User: The target is the Vibrio UPF0102 protein VEZ01S_38_00600: MSLLNKLAIGHKYEAKAQRYLAKQGLDFIEKNFHAKCGEIDLIMKDKQEFVFVEVKYRKQQHYGSGVDAVSHSKQLKIKKTAMLWMMKNNLSPSHTYFRFDVISLSSDPEKVEWIQNAIVEG

The starting binder is a nanobody (VHH): QWQLVESGGGLVQAGGSLRLSCTASGFTGGFYLMGWYRQTAGNEREWVAFIDLDGITYYADSVKGRFTISRDNAKNTVYLQMNSLKPEDTAVYYCATLESYSRAELSWGQGTPVTVSS

Backbone model:
């Protein structure tokens, strides 16, 4: 798969995730935040809480329950990048409500897995 | 409890330079980020520059190319070299740290005033 095809597929599923979460009542803030330390696919707001979202695409159906775990290395990058985003936006992480969600999408529009607080502190 | 101690502020003419220092006295852990904010009267503070654990630096557009952030891990100290200063750089500069353990606590210094006269 070419680099352009990979980017097009990622953009498609990120846009789908944004629309899905908006239908669930979340407000859009920003997408594709890039920094030297990492990137955040999607940033939403759930009432007073900022939601940093990792968007995953699944080519095959999973048998059994659960969303694939985000690797420890990826979790650290996501957390660090979110901290940078909050500080750049004059938000103190210790005084800001925020969480990390994972949303897993496939070609089947009925197979949306949204795991809130999928990446926790600690 | 550890604390942040800033120094190096003062009065300088436009075009001049200052070097700010911030030492994390008594600290034994690591930081996700260390760096500087600044605040003018009547405005929200704004970020200026950050440096992370791996030494990667981040600069606000308004200071890029003029300011340089660095750290000395042996001294638990972060520096901000401010060159080509402009009157709009006048502010109180605050050292800030974001600890790397699970609470992600943001800590502030008391601030060091910088005045750039024209």

Where does it sit on the target?

Advisor: Every structure and binding outcome here comes from prediction, and none has been measured. Numbering is sequential along each chain and follows no antibody scheme.

The site combines a target helix bearing K80, L84, M87 and K88 with two loops, one holding K36 and C37, the other N90, S92 and P93. The binder's L33 and F50 cover L84 and M87, and its D54 forms a salt bridge with K80. CDR2 residues I56, T57 and Y58 meet the K36 loop, while L98 and L106 in CDR3 lie between M87 and the other loop. In the framework, W47 rests against K88, and Y37 and R45 make hydrogen bonds to M87 and N90, respectively.

User: Taking the start as the incumbent, the best design so far, what does Y58N do?

Advisor: The modelled interaction gets weaker. Y58 lies against the target's K36, C37 and L84, whereas the mutant cannot be placed reliably. Asparagine is probably too short and polar to span loop and helix. The start remains the incumbent.

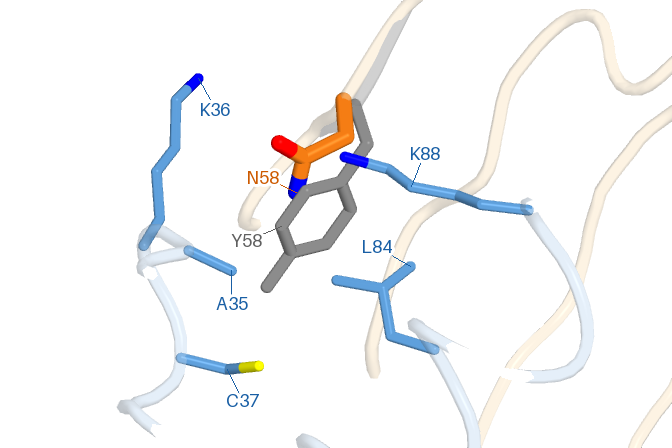
Y58N, laid onto the earlier design's pose, with the old side chain gray, the new one orange and target residues A35, K36, C37, L84 and K88 blue. These views use one predicted model apiece and draw its polar contacts as dashes; only those that persist from model to model count as bonds in the text.

User: What about F50Y, also in CDR2?

Advisor: It is predicted to be deleterious, so F50 stays. The phenylalanine sits on the target's nonpolar L84 and M87. An added hydroxyl might be buried there without a partner, though the mutant's pose is too uncertain to show this.

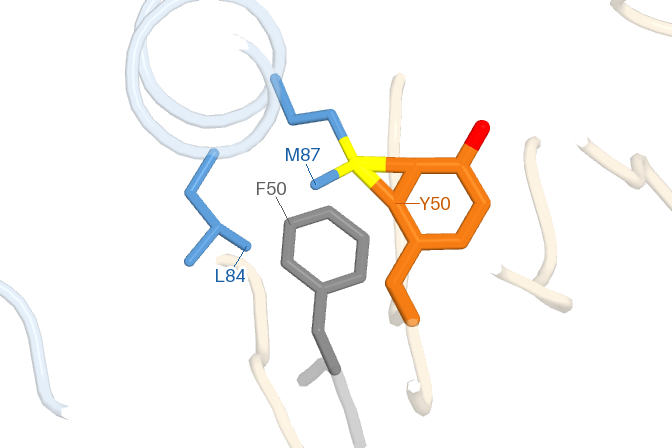
F50Y beside the target's L84 and M87.

User: How does L98M in CDR3 fare?

Advisor: This mutant is less likely to bind, by the model, and is set aside. L98 touches the target's M87 and P93, and no dependable complex emerges with methionine. Both are hydrophobic, so leucine's branched shape may be what counts.

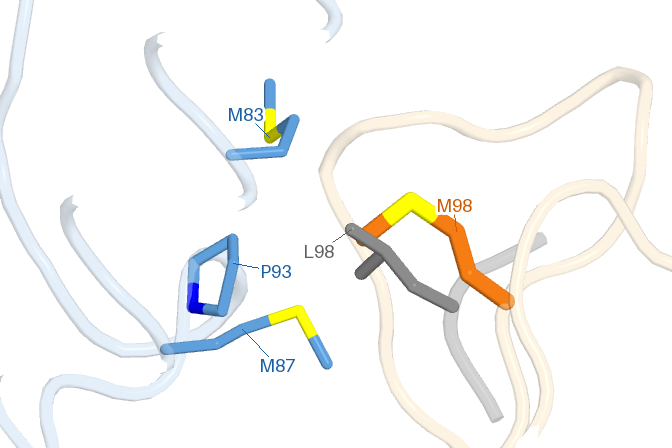
L98M with target residues M83, M87 and P93.

User: And A104P, further along CDR3?

Advisor: The modelled interaction gets stronger, and this mutant becomes the incumbent. Alanine only grazes the target's P93 and S94, while proline settles against M83 and P93. The binder's Y101 also gains a contact with the target's K79. Proline offers more nonpolar surface and restricts the backbone, which may hold CDR3 in a shape that suits the site.

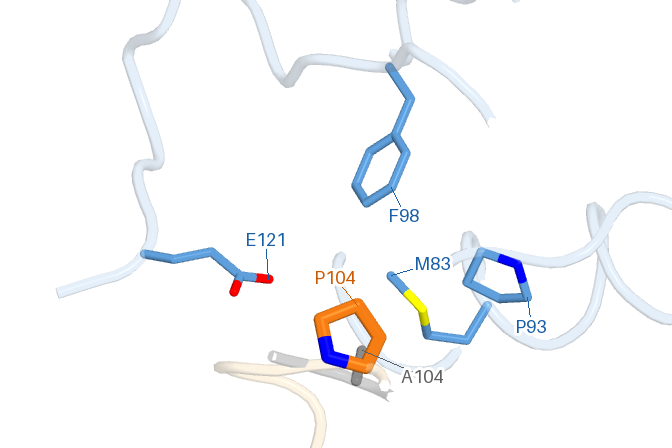
A104P with target residues M83, P93, F98 and E121.

User: With P104 in place, what does Y101F do?

Advisor: It is predicted to be strongly deleterious, and Y101 is retained. This CDR3 tyrosine lies along the target's L76, K79 and K80. Removing just its hydroxyl leaves the model without a trustworthy pose, a loss that those packing contacts do not explain.

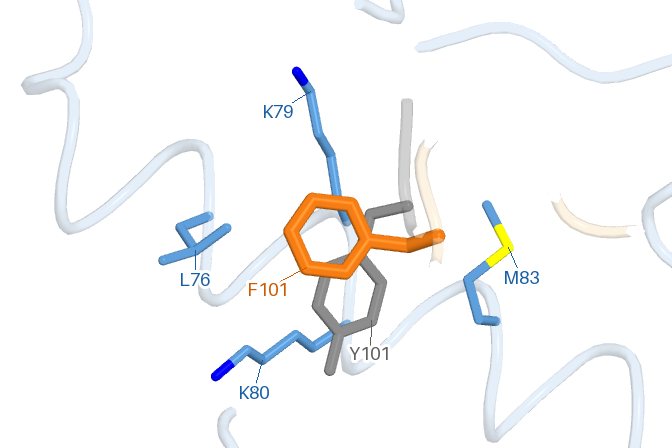
Y101F near the target's L76, K79, K80 and M83.

User: What happens with Y58M?

Advisor: The modelled interaction gets much weaker, so the incumbent stands. Its Y58 touches the target's K36 and L84 and hydrogen-bonds to the backbone of C37. The mutant's placement is uncertain, but methionine has neither the flat ring nor the hydroxyl, which suggests that hydrophobic bulk alone is insufficient.

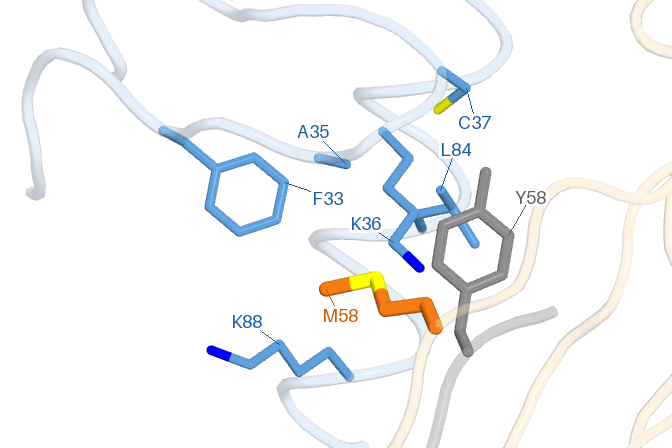
Y58M among target residues F33, A35, K36, C37, L84 and K88.

User: And F50V?

Advisor: By the model, binding becomes far less likely, and F50 is kept. No reliable pose shows what replaces the ring's contacts with the target's L84 and M87, but valine is probably too small to cover them. Together with F50Y, this points to a need for a large, wholly nonpolar side chain.

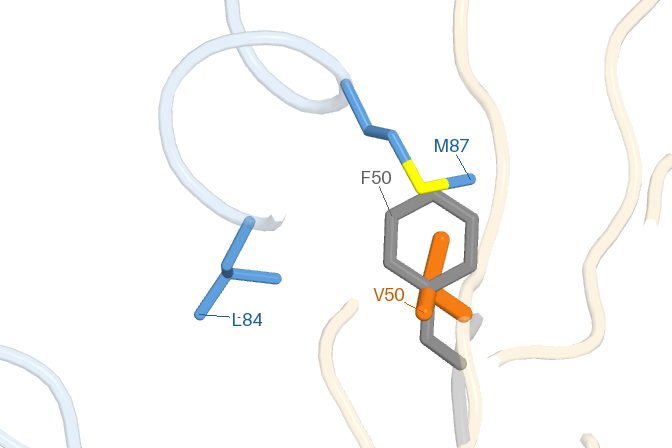
F50V beside the target's L84 and M87.

User: What does T57P do in CDR2?

Advisor: This substitution is predicted to be highly deleterious and is dropped. T57 uses its backbone to hydrogen-bond with the target's K36. Proline lacks an amide hydrogen and limits backbone angles, so it could remove that bond or distort the loop, although the mutant's structure is too doubtful to tell.

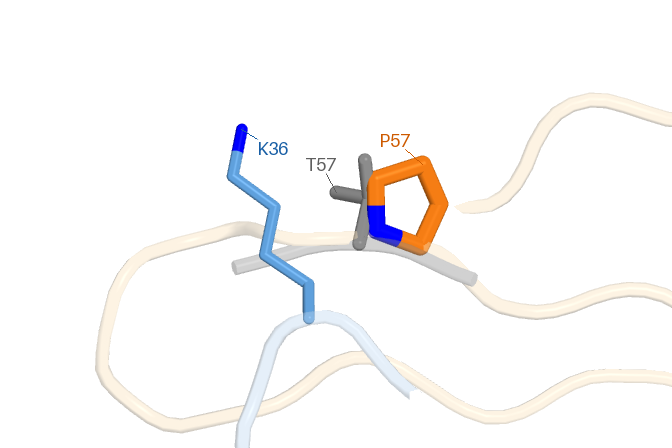
T57P next to the target's K36.

User: What about its neighbor, I56F?

Advisor: It is predicted to be beneficial, and the incumbent now carries F56 with P104. Isoleucine touches only the target's K36, whereas phenylalanine reaches both K36 and C37. The broader ring plausibly covers more of the loop, where lysine's hydrocarbon stem and cysteine both offer nonpolar surface.

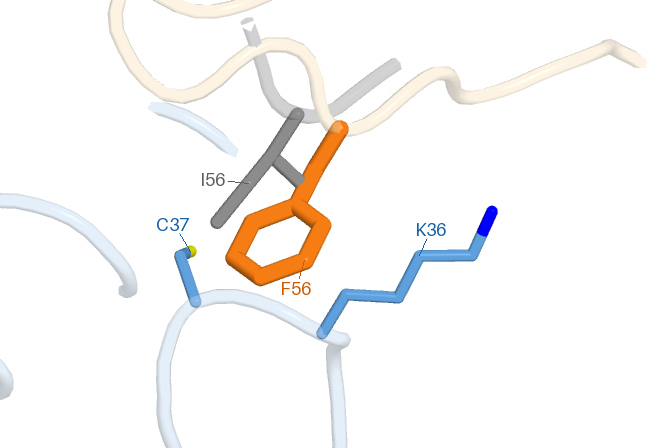
I56F with the target's K36 and C37.

User: How does Y32D in CDR1 compare?

Advisor: The modelled interaction weakens, so Y32 stays. Tyrosine rests on the target's K80 and hydrogen-bonds to its backbone, while aspartate forms a salt bridge with that lysine. The binder's L33 gains contacts with K80 and L84, and its W47 with M87.

However, the binder loses D54's salt bridge to K80, Y37's hydrogen bond to the M87 backbone and F56's contact with C37. The new aspartate may simply compete with D54 for one lysine, unsettling the interface without adding a charge pair.

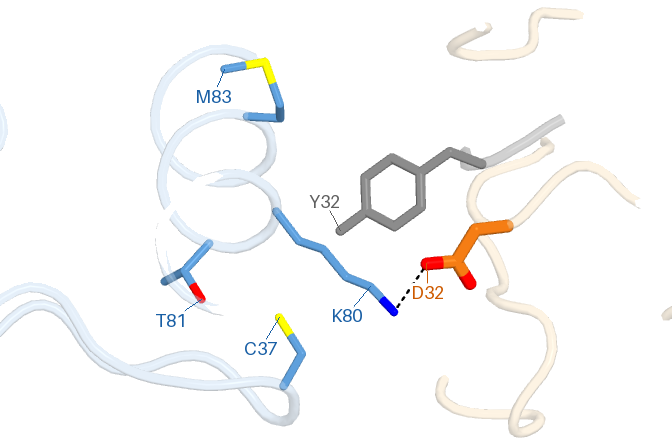
Y32D with target residues C37, K80, T81 and M83.

User: What is the outcome for Y58V?

Advisor: The mutant is much less likely to bind, by the model, and is not kept. It has no well-defined placement. Valine cannot supply tyrosine's hydrogen bond to the target's C37 backbone, and it probably cannot reach both K36 and L84. As with asparagine and methionine, the missing ring and hydroxyl are a plausible cause.

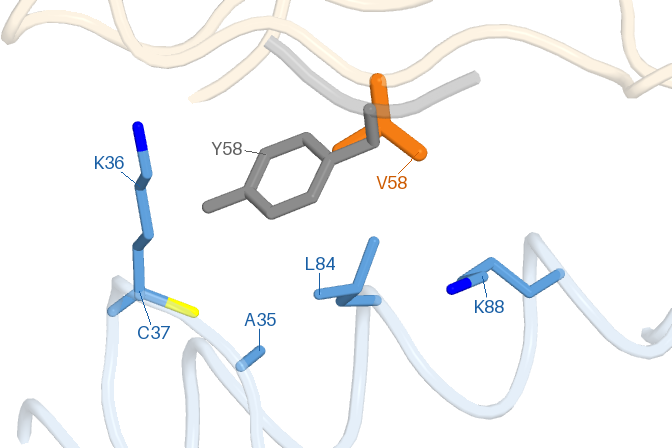
Y58V among target residues A35, K36, C37, L84 and K88.

User: And Y32F?

Advisor: The predicted effect is strongly deleterious, leaving the incumbent unchanged. Phenylalanine still touches the target's K80 and adds M83, and the binder's E105 gains a contact with S94, but the hydrogen bond to the K80 backbone is gone. Since aspartate costs less here, a polar link to K80 may matter more than extra packing.

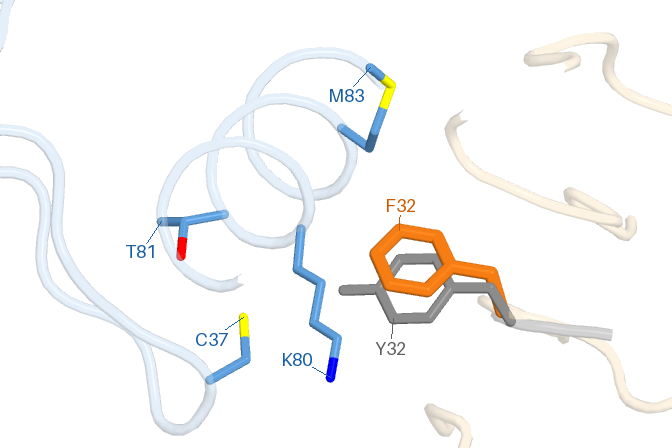
Y32F with target residues C37, K80, T81 and M83.

User: What does L98V do?

Advisor: It makes the modelled interaction far weaker, so L98 remains. In the incumbent, this leucine nestles among the target's M83, M87 and P93. Valine is one carbon shorter and may fall short of that cluster, though the model cannot position the mutant with confidence.

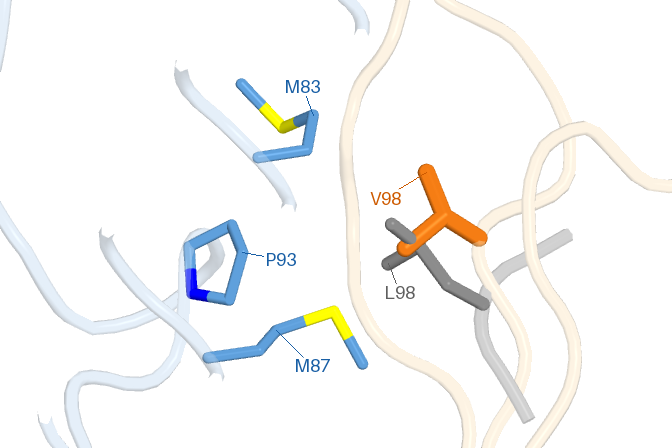
L98V with target residues M83, M87 and P93.

User: How about Y101I?

Advisor: This mutant is more likely to bind, by the model, and I101 joins F56 and P104 in the incumbent. Tyrosine contacts the target's L76, K79, K80 and M83. Isoleucine keeps all but L76, and the binder's Y58 loses its hydrogen bond to the C37 backbone.

The contacts alone do not explain the gain. A compact aliphatic group may fit the lysine stems and methionine better than a ring does.

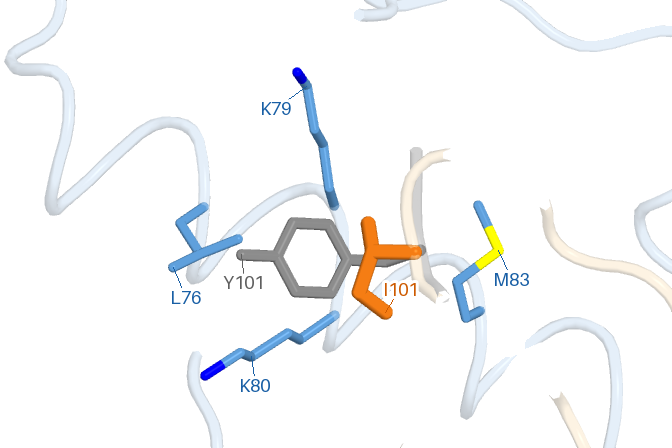
Y101I near the target's L76, K79, K80 and M83.

User: What comes of L106T in CDR3?

Advisor: It is predicted to be about neutral, and the incumbent keeps L106. Threonine preserves the contacts with the target's M87 and S92 and adds a hydrogen bond to S92. The binder's P104 gains a backbone-to-backbone hydrogen bond with S94, but its L98 loses touch with M87. These changes may roughly cancel.

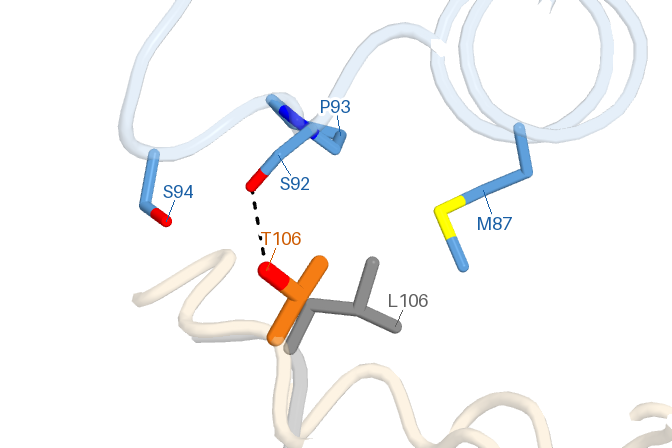
L106T with target residues M87, S92, P93 and S94.

User: And E105Q beside it?

Advisor: The modelled interaction is essentially unchanged, so E105 stays. Glutamate and glutamine each only brush the target's S94, and a new contact between the binder's L106 and the target's P93 brings no clear benefit. The charge at this edge position seems to matter little.

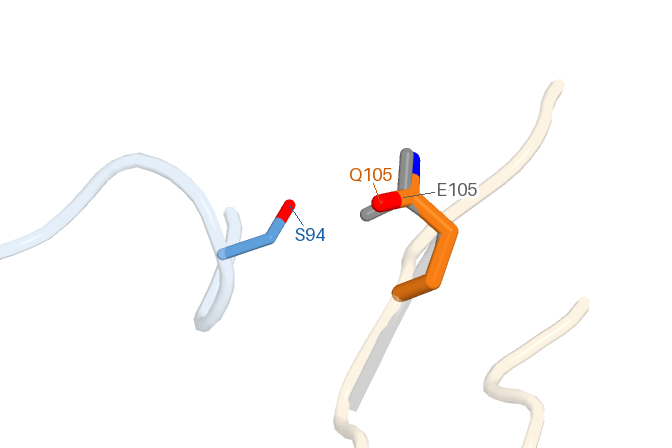
E105Q next to the target's S94.

User: What about L98I?

Advisor: Predicted binding becomes far less likely, and the substitution is discarded. Leucine contacts the target's M83, M87 and P93, yet its isomer yields no credible pose. Isoleucine branches closer to the backbone. Given the methionine and valine results, the position appears to select for leucine's particular shape.

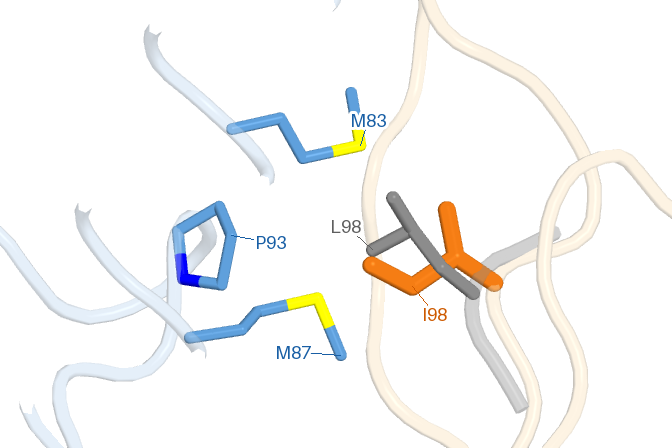
L98I with target residues M83, M87 and P93.

User: How does F56D fare?

Advisor: The modelled interaction gets much weaker, so F56 is retained. Aspartate touches the target's K36 without forming a salt bridge, and it no longer reaches C37. The binder also loses R45's hydrogen bond to N90 and L98's contact with M87, despite new contacts from its P104, E105 and L106 to the target's P93 and S94. Nonpolar coverage seems to suit this lysine-bearing loop better than an opposite charge.

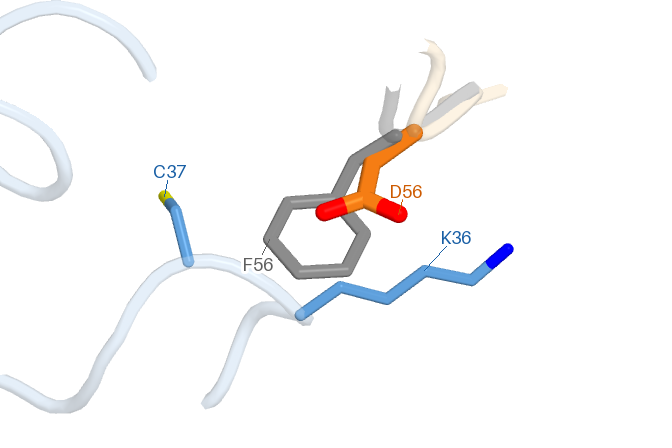
F56D with the target's K36 and C37.

User: And I101H?

Advisor: It is predicted to be deleterious, and I101 stays. Isoleucine lies against the target's K79, K80 and M83, while histidine makes no lasting contact with the target. The binder's Y32, L33 and Y37 gain contacts with M83, L84 and M87, respectively, but these apparently do not compensate. The polar ring probably suits this patch less well.

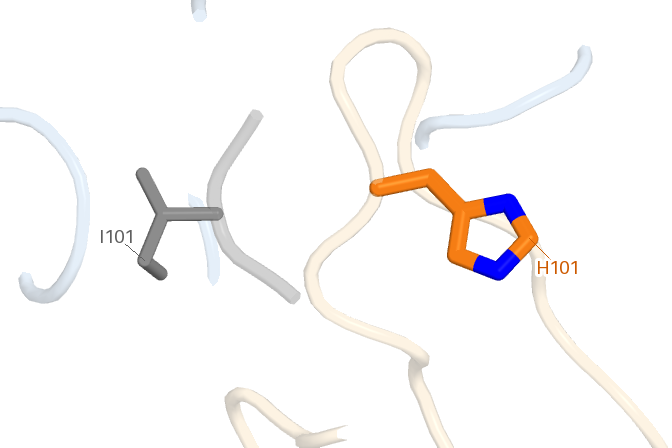
I101H, with the old binder laid onto the new pose and no target residue near enough to be drawn.

User: Which design ranks highest overall?

Advisor: The incumbent with I56F, Y101I and A104P is far more likely to bind than the start, by the model, and its interface is confidently predicted.

Its sequence is: QWQLVESGGGLVQAGGSLRLSCTASGFTGGFYLMGWYRQTAGNEREWVAFIDLDGFTYYADSVKGRFTISRDNAKNTVYLQMNSLKPEDTAVYYCATLESISRPELSWGQGTPVTVSS

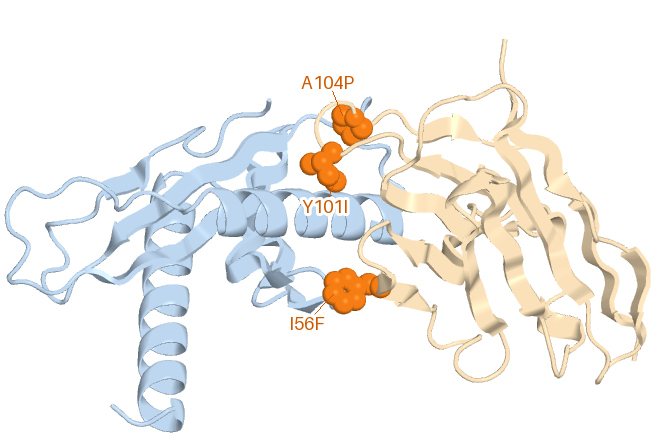
The whole final complex, with the target pale blue, the binder pale orange and the side chains that differ from the start as orange spheres.

User: What does this target want from a binder?

Advisor: The predictions favor closely fitted nonpolar side chains over the target's M83, L84, M87 and P93: phenylalanine at binder position 50, leucine at 98 and proline at 104, with isoleucine at 101 extending the cover to K79 and K80. At the target's K36 loop, they favor phenylalanine at 56, tyrosine at 58 and a backbone able to hydrogen-bond at 57. The top design also keeps Y32 and D54 against the target's K80, along with the framework contacts of Y37, R45 and W47.

Binder positions 105 and 106 tolerate glutamine and threonine, respectively. The predictions disfavor aspartate at 32 or 56 despite the nearby lysines, proline at 57, histidine at 101 and smaller side chains at 50 or 58. Even swaps that look conservative, such as Y32F, F50Y and L98I, weaken the modelled interaction.